# A minibinder on the sheet of a DUF2690 protein

The starting design is a 63-residue minibinder that lays three strands across a sheet of its target, a DUF2690 domain-containing protein from Thermomonosporaceae.

Target sequence: MATATAAEAAAAPRSSAACTNAAGKYHGNVVGSHALVGYDSQGRPMEEGGTVKVWHSAACGTLWARVVKRAKYKDVARDTGISIDFYNTDLQRDDYLSSYAMTQGALETRAVPVGAHGSAQVGAAFLGDYEYTADQTVTF

Starting design: MRTREEVREMAKDEMGYTEVHINPVLDKDGRRLLFVDAKKYEPTPAGDERLVRSYFFFEEAEQ

Predicted starting complex, target first:
């Protein structure tokens, strides 16, 4: 039964030229933008460490996210993660993507199949002077 | 250092998270890490629930 759902390729691969730019980035409009906030041991917000943005393309039915860190972290590799909870329109079920790298500056996910309209929960974290985190629900 | 089982038990039993994703990953030096995305839902004064979500990074120990 799982193969029948996967074989129903109503949503073509979203890496095609119609769904990526010349640099290989996925097309879309920003549907969310939130600061990653660092907290102390008592849960008090101390500072922002970066920003996570979420893009959505209605034409491609795709969503992806990117974290960009403050300048102080642009040249220093740090543990960085992004998570997406979404309804997978190819599989017709709730699904989950995580992306991780120990990376300088930025991290982005691959595109996930969310359809032309819906919502997703997107979170991000990286380790710097604090553990910086963000979490948001985006509607598209 | 923690095993995946220890992380799951700590997140669920000690910290009260109800949904836990444990994502095994490698850093640039080949160290095994766990990128953990943990969620719980807490009641609000309005009578609904709000998401409380936490991320953790742990060095993975061998099980």
């Amino acid at each position: 039964m799982a193969t029948a759902t996967a074989a129903e390729a109503a949503a073509a691969p979203r890496s095609s030229a119609a769904c990526t730019n010349a640099a290989g980035k996925y097309h879309g409009n920003v549907v969310g933008s939130h600061a990653l906030v660092g907290y102390d041991s008592q849960g008090r917000p101390m500072e922002e460490g970066g920003t996570v943005k979420v893009w959505h393309s209605a034409a491609c039915g795709t969503l992806w996210a990117r974290v960009v860190k403050r300048a102080k972290y642009k040249d220093v590799a740090r543990d960085t993660g992004i998570s997406i909870d979404f309804y997978n329109t190819d599989l017709q079920r709730d699904d989950y993507l995580s992306s991780y790298a120990m990376t300088q500056g930025a991290l982005e996910t691959r595109a996930v199949p969310v359809g032309a309209h819906g919502s997703a929960q997107v979170g991000a974290a990286f380790l710097g002077d604090y553990e910086y985190t963000a979490d948001q629900t985006v509607t598209f | 250092m923690r095993t995946r089982e220890e992380v799951r038990e700590m997140a669920k039993d000690e910290m009260g998270y109800t949904e836990v994703h444990i994502n095994p990953v490698l850093d640039k030096d080949g160290r095994r890490l766990l990128f953990v995305d943990a969620k719980k839902y807490e009641p609000t004064p309005a009578g609904d629930e709000r998401l409380v979500r936490s991320y953790f990074f742990f060095e993975e120990a061998e099980q």

On binder strand 1, H21, N23 and V25 meet target Y96, S98 and Y100. On strand 2, F35 covers target G81, while D37 and K39 face the polar patch of S83, D85 and Y96. Strand 3 brings R53 to target D85 and D135, Y55 over G123, and F57 against A125 and L127. All structures and outcomes here come from computation, not measurement.

Each candidate is compared with the current lead, at first the starting design. Substituted positions are always the binder's.

## The aromatic contacts and their neighbours

Computed for D27→P, F35→Q and F56→L: weaker binding. The model cannot place this candidate reliably. Glutamine removes the ring that lies against target G81 and S98, and proline may disturb strand 1, so either could be responsible. F56 only grazes the target.

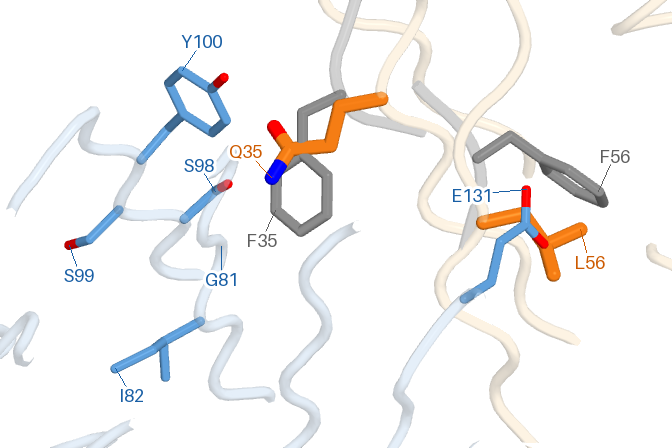
F35→Q and F56→L near target G81, S98 and E131, with old side chains gray, new ones orange and target residues blue. Here and below, any dashes link polar atoms that lie close in one sampled model; some don't hold up in repeat predictions, and the text doesn't count them.

H21→F with F35→L is a probable impairment, again with an uncertain placement. H21 rests against target Y96 and F35 against G81. Both replacements are hydrophobic, which suggests that hydrophobicity alone is not enough for this pair.

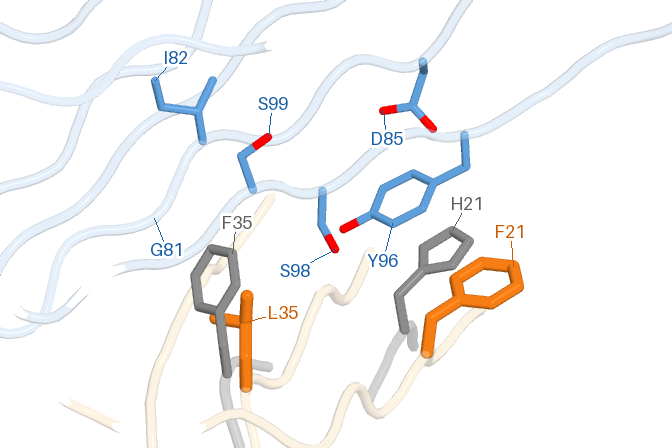
F35→L and H21→F, laid onto the earlier pose, near target G81, Y96 and S98.

With H21→W, L51→T and R53→N, affinity will probably decrease. No dependable complex emerges. L51 is peripheral, but R53 forms salt bridges with target D85 and D135, which a short, neutral asparagine cannot do. Tryptophan may also crowd Y96.

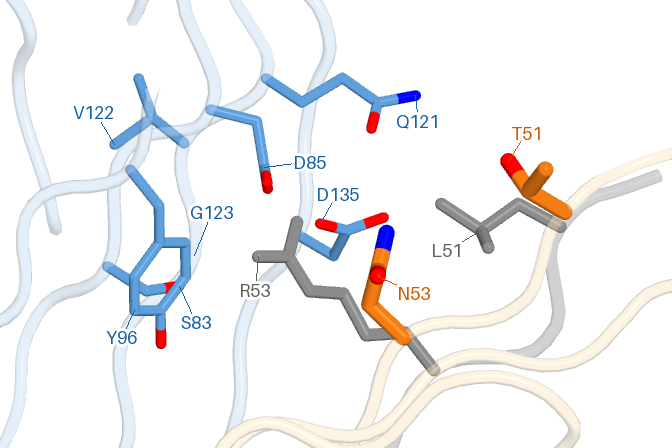
R53→N and L51→T, laid onto the earlier pose, near target S83, D85 and D135.

The prediction for F35→Y, L51→F and F57→Y is weaker binding, with the docking unresolved. The tyrosines add hydroxyls to rings that lie against target G81 and against A125 and L127. Burying a hydroxyl can be costly, though the bulkier residue 51 might also contribute.

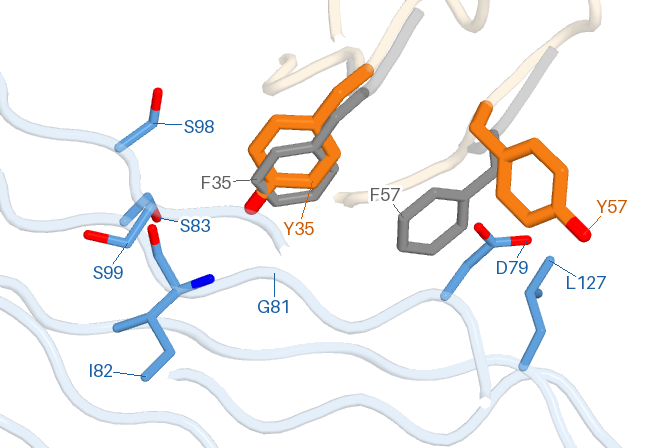
F57→Y and F35→Y, laid onto the earlier pose, near target D79, G81 and L127.

D13→E, L26→E and Y55→F make a probable improvement, and all carry into the new lead. Neither glutamate holds a steady contact. F55 keeps the tyrosine's seat on target G123, A125 and T133 but gives up its hydrogen bond to S83. That bond may not repay the cost of stripping water from the hydroxyl, although Y55→F is not tested alone.

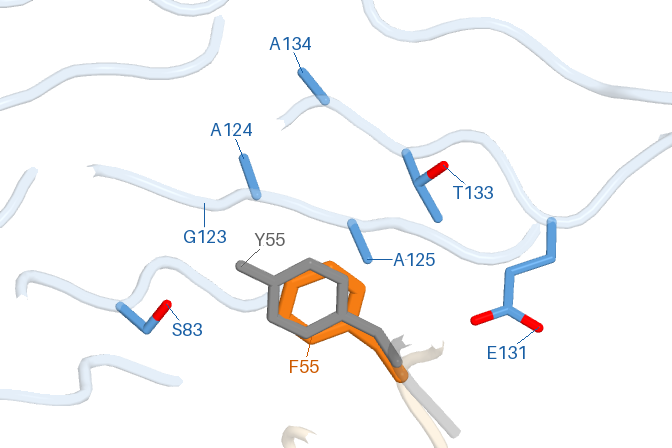
Y55→F beside target S83, G123, A125 and T133.

Given R53→H and F55→L, affinity is expected to fall. H53 touches target Q121 and D135 but loses arginine's salt bridges and its hydrogen bond to S83. L55 meets G123 and A124, leaving A125 and T133. Both shorter side chains seem to lack the necessary reach.

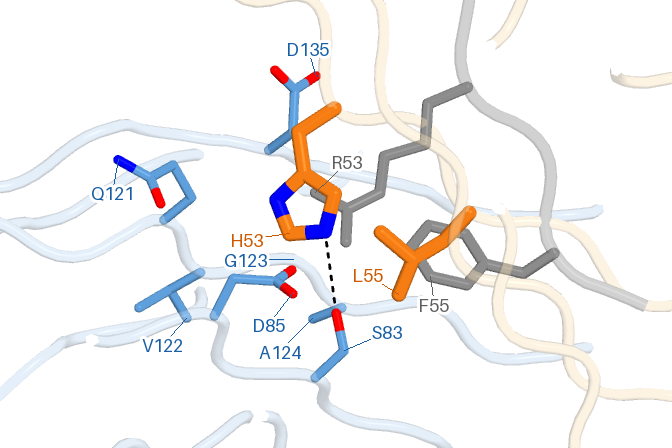
F55→L and R53→H near target S83, D85, G123 and D135.

Computed for H21→N and F57→A: much weaker binding, and no trustworthy pose. In the lead, F57 spans target D79, T80, Y100, A125 and L127, an area a methyl group cannot cover. Asparagine also removes the ring beside Y96.

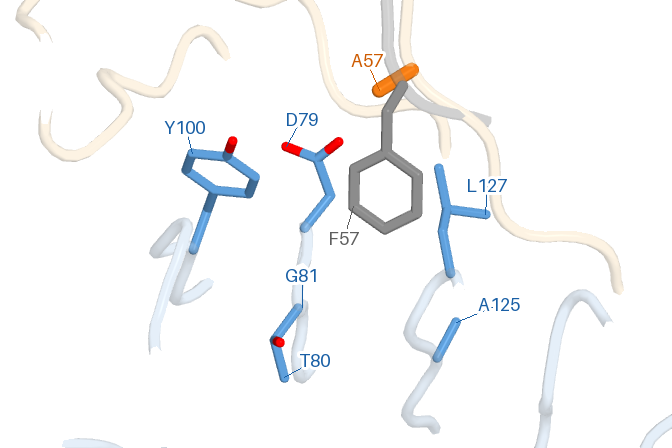
F57→A, laid onto the earlier pose, near target D79, Y100, A125 and L127.

## The Y100 edge and the polar patch

R2→K with L33→H is a probable improvement, and the pair enters the lead. Residue 2 stays off the interface, and histidine leans on target Y100 as leucine did. F57 gains contact with target F126, while hydrogen bonds from N23 to target Y96 and from K39 to Q121 disappear. These shifts do not clearly explain the gain.

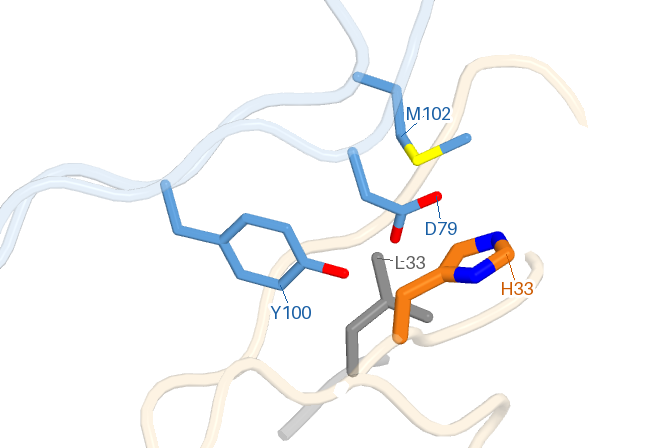
L33→H beside target D79, Y100 and M102.

With K39→R and F55→Y, affinity will probably drop sharply. R39 keeps the salt bridge to target D85, and Y55 recovers the hydrogen bond to S83, so the contacts look no poorer. The result fits the idea that a hydroxyl at 55 costs more than it earns, but arginine may share the blame.

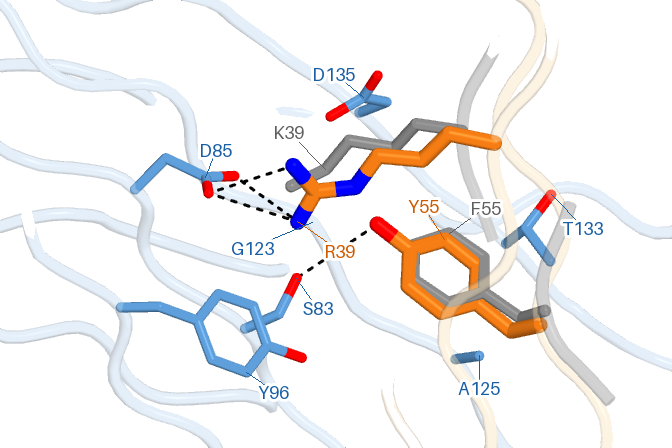
F55→Y and K39→R near target S83, D85 and G123.

D37→H, K39→H and F57→W are computed to bind much more weakly, and the candidate finds no settled position. The histidines replace D37, which hydrogen-bonds to target S83 and Y96, and K39, which pairs with D85. Tryptophan may also be too large for the site beside L127.

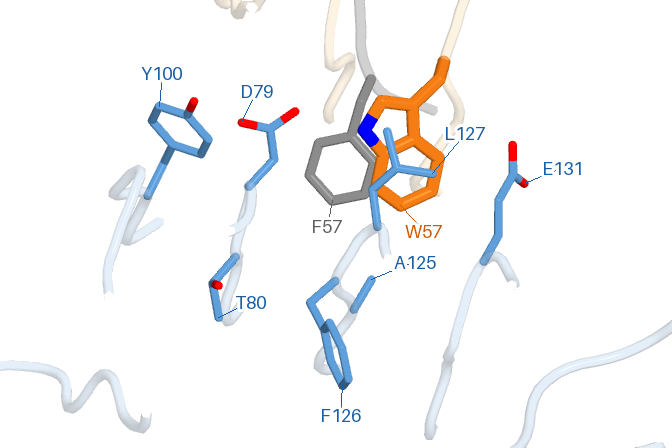
F57→W among target D79, Y100, A125 and L127.

L34→V, F35→A and L51→V amount to a probable large impairment, with the pose in doubt. The leucines only brush the target, whereas F35 now covers target G81, I82 and Y100. Glycine leaves room for a ring to lie close to the sheet, and alanine would leave that space empty.

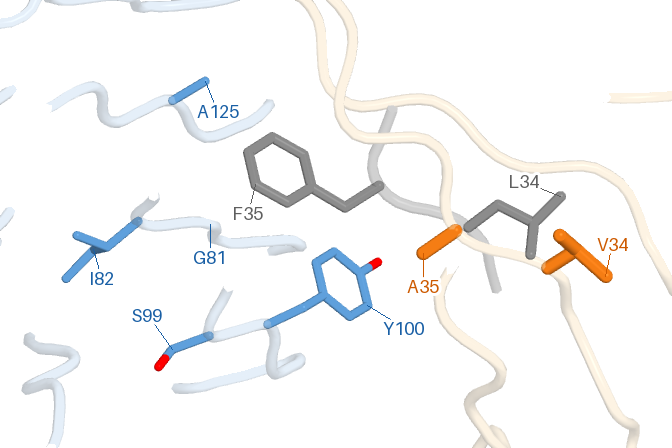
F35→A and L34→V near target G81, I82 and Y100.

After D27→S, H33→F and D37→E, affinity is expected to decrease greatly. No reliable arrangement is found. D27 has no steady partner, and H33 touches target Y100. Glutamate's extra methylene could spoil the hydrogen bonds to S83 and Y96 while keeping a negative charge near D85, though it is not tested separately.

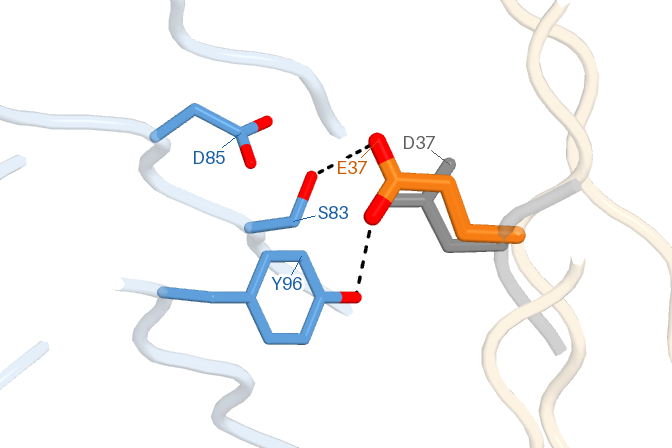
D37→E beside target S83, D85 and Y96.

## The floor around G81 and G123

Computed for H21→Y, L34→M and F35→Y: much weaker binding. Y21 still meets target Y96, and M34 makes no lasting contact. Y35 stays over G81 and hydrogen-bonds to S83, while R53 loses its own bond to that serine. The new hydroxyl may simply displace an existing partner.

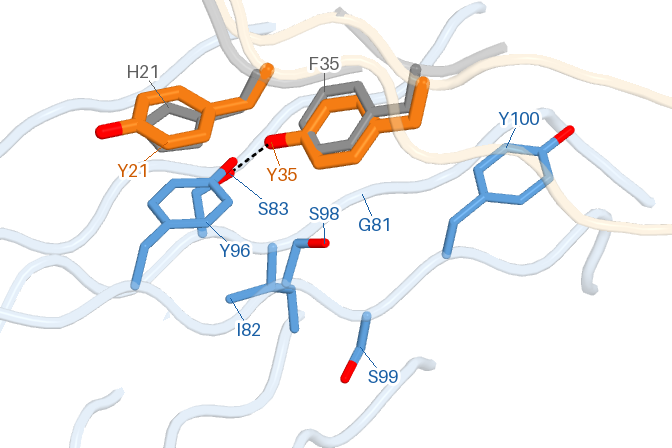
F35→Y and H21→Y near target G81, S83 and Y96.

F55→R with F56→L probably impairs binding severely. Residue 56 remains marginal. R55 gains a hydrogen bond to target S83 and a salt bridge to D135, but leaves T133, and R53 no longer nestles against D135. The arginines may compete, with a charge now sitting where a nonpolar ring fits better.

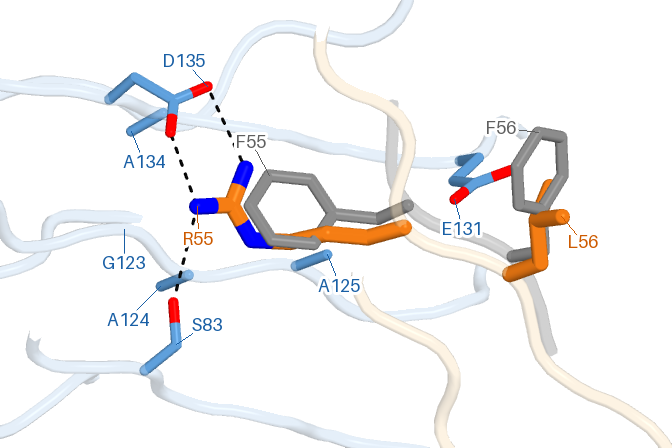
F55→R and F56→L near target S83, G123, E131 and D135.

With H33→L and F57→R, affinity will probably fall steeply, and the binder's position becomes uncertain. Earlier leads tolerate leucine at 33, so suspicion falls on R57. Despite target D79 and E131 nearby, the surface of A125, F126 and L127 seems to suit a ring better.

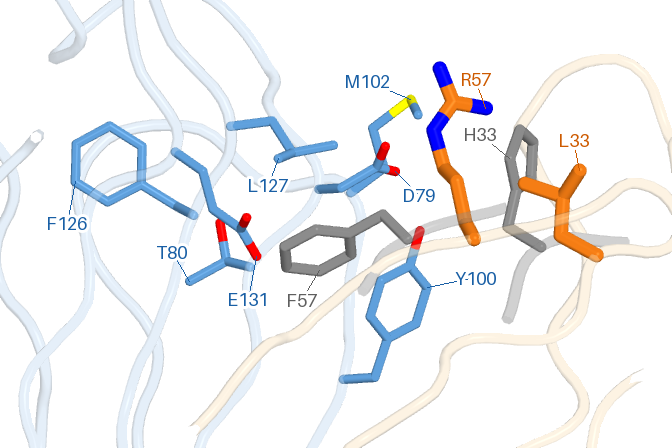
F57→R and H33→L near target D79, Y100, L127 and E131.

F35→R and F55→W are predicted to bind far more weakly, without a credible pose. One puts a charge over target G81, and the other a larger ring over G123. Either could keep the sheets from closing together.

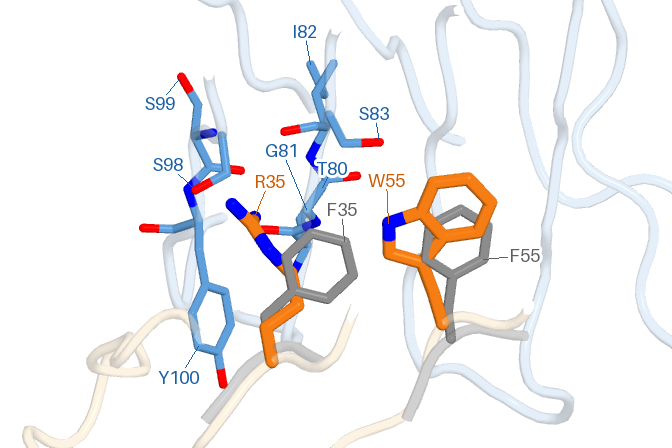
F55→W and F35→R, laid onto the earlier pose, near target G81, S83 and S98.

## The D79 rim and strand 3

D29→N, H33→K and T44→L give a probable improvement and join the lead. Residues 29 and 44 make no steady contact. K33 trades histidine's contact with target Y100 for a salt bridge to D79, while binder D27 settles against Y100 and K28 against A77 and M102. The charge pair is a plausible cause, though removing the acid at 29 may also help near this acidic rim.

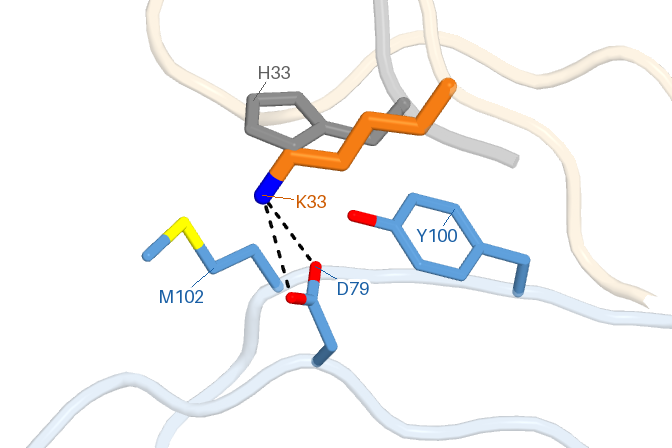
H33→K beside target D79, Y100 and M102.

Given V25→M, K33→N and F55→M, affinity is expected to decline. M25 reaches beyond target Y100 to A101 and M102, but N33 loses the bridge to D79, and the new contacts of D27 and K28 vanish. M55 touches target A124 in place of A125. The losses apparently outweigh both methionine's longer reach at 25 and a new backbone hydrogen bond from F57 to target E131.

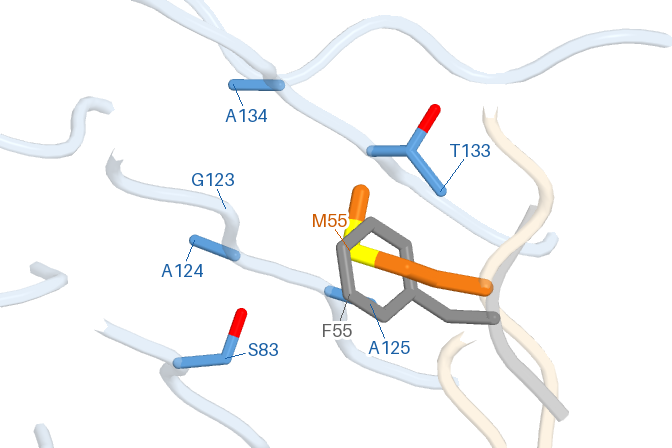
F55→M over target G123, A124, A125 and T133.

Computed for L51→G and F55→W: much weaker binding, with no convincing placement. L51 contributes little contact, but glycine could loosen strand 3. Tryptophan at 55 again accompanies an unresolved pose, which hints that it is too bulky over target G123.

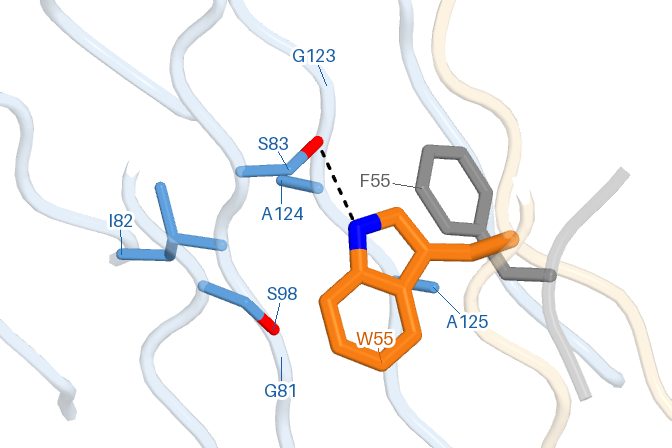
F55→W near target S83, G123 and A125.

## What the target asks of a binder

The best design carries R2→K, D13→E, L26→E, D29→N, L33→K, T44→L and Y55→F. Its interface is modelled with confidence, and it is predicted to bind far better than the start.

Final design: MKTREEVREMAKEEMGYTEVHINPVEDKNGRRKLFVDAKKYEPLPAGDERLVRSFFFFEEAEQ

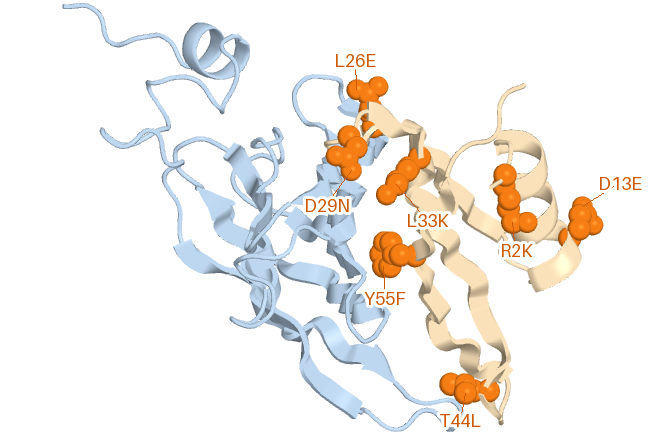
The final complex, with the target pale blue, the binder pale orange and side chains that differ from the start as orange spheres.

The predictions favor phenylalanines at binder positions 35, 55 and 57, lying over the small target residues G81, G123 and A125 and reaching L127. Around them they favor positive side chains facing the target's acids: K33 at D79, K39 at D85, and R53 at D85 and D135. They also favor keeping the short D37 for hydrogen bonds to S83 and Y96, and H21 against Y96, while N23 and V25 remain beside S98 and Y100.

Because substitutions came in groups, each preference is an inference. Still, the predictions consistently disfavor shrinking, enlarging or charging the central phenylalanines, or shortening R53. They also argue against adding a hydroxyl at 35 or 55 just to reach target S83, since that hydrogen bond never accompanies a computed gain.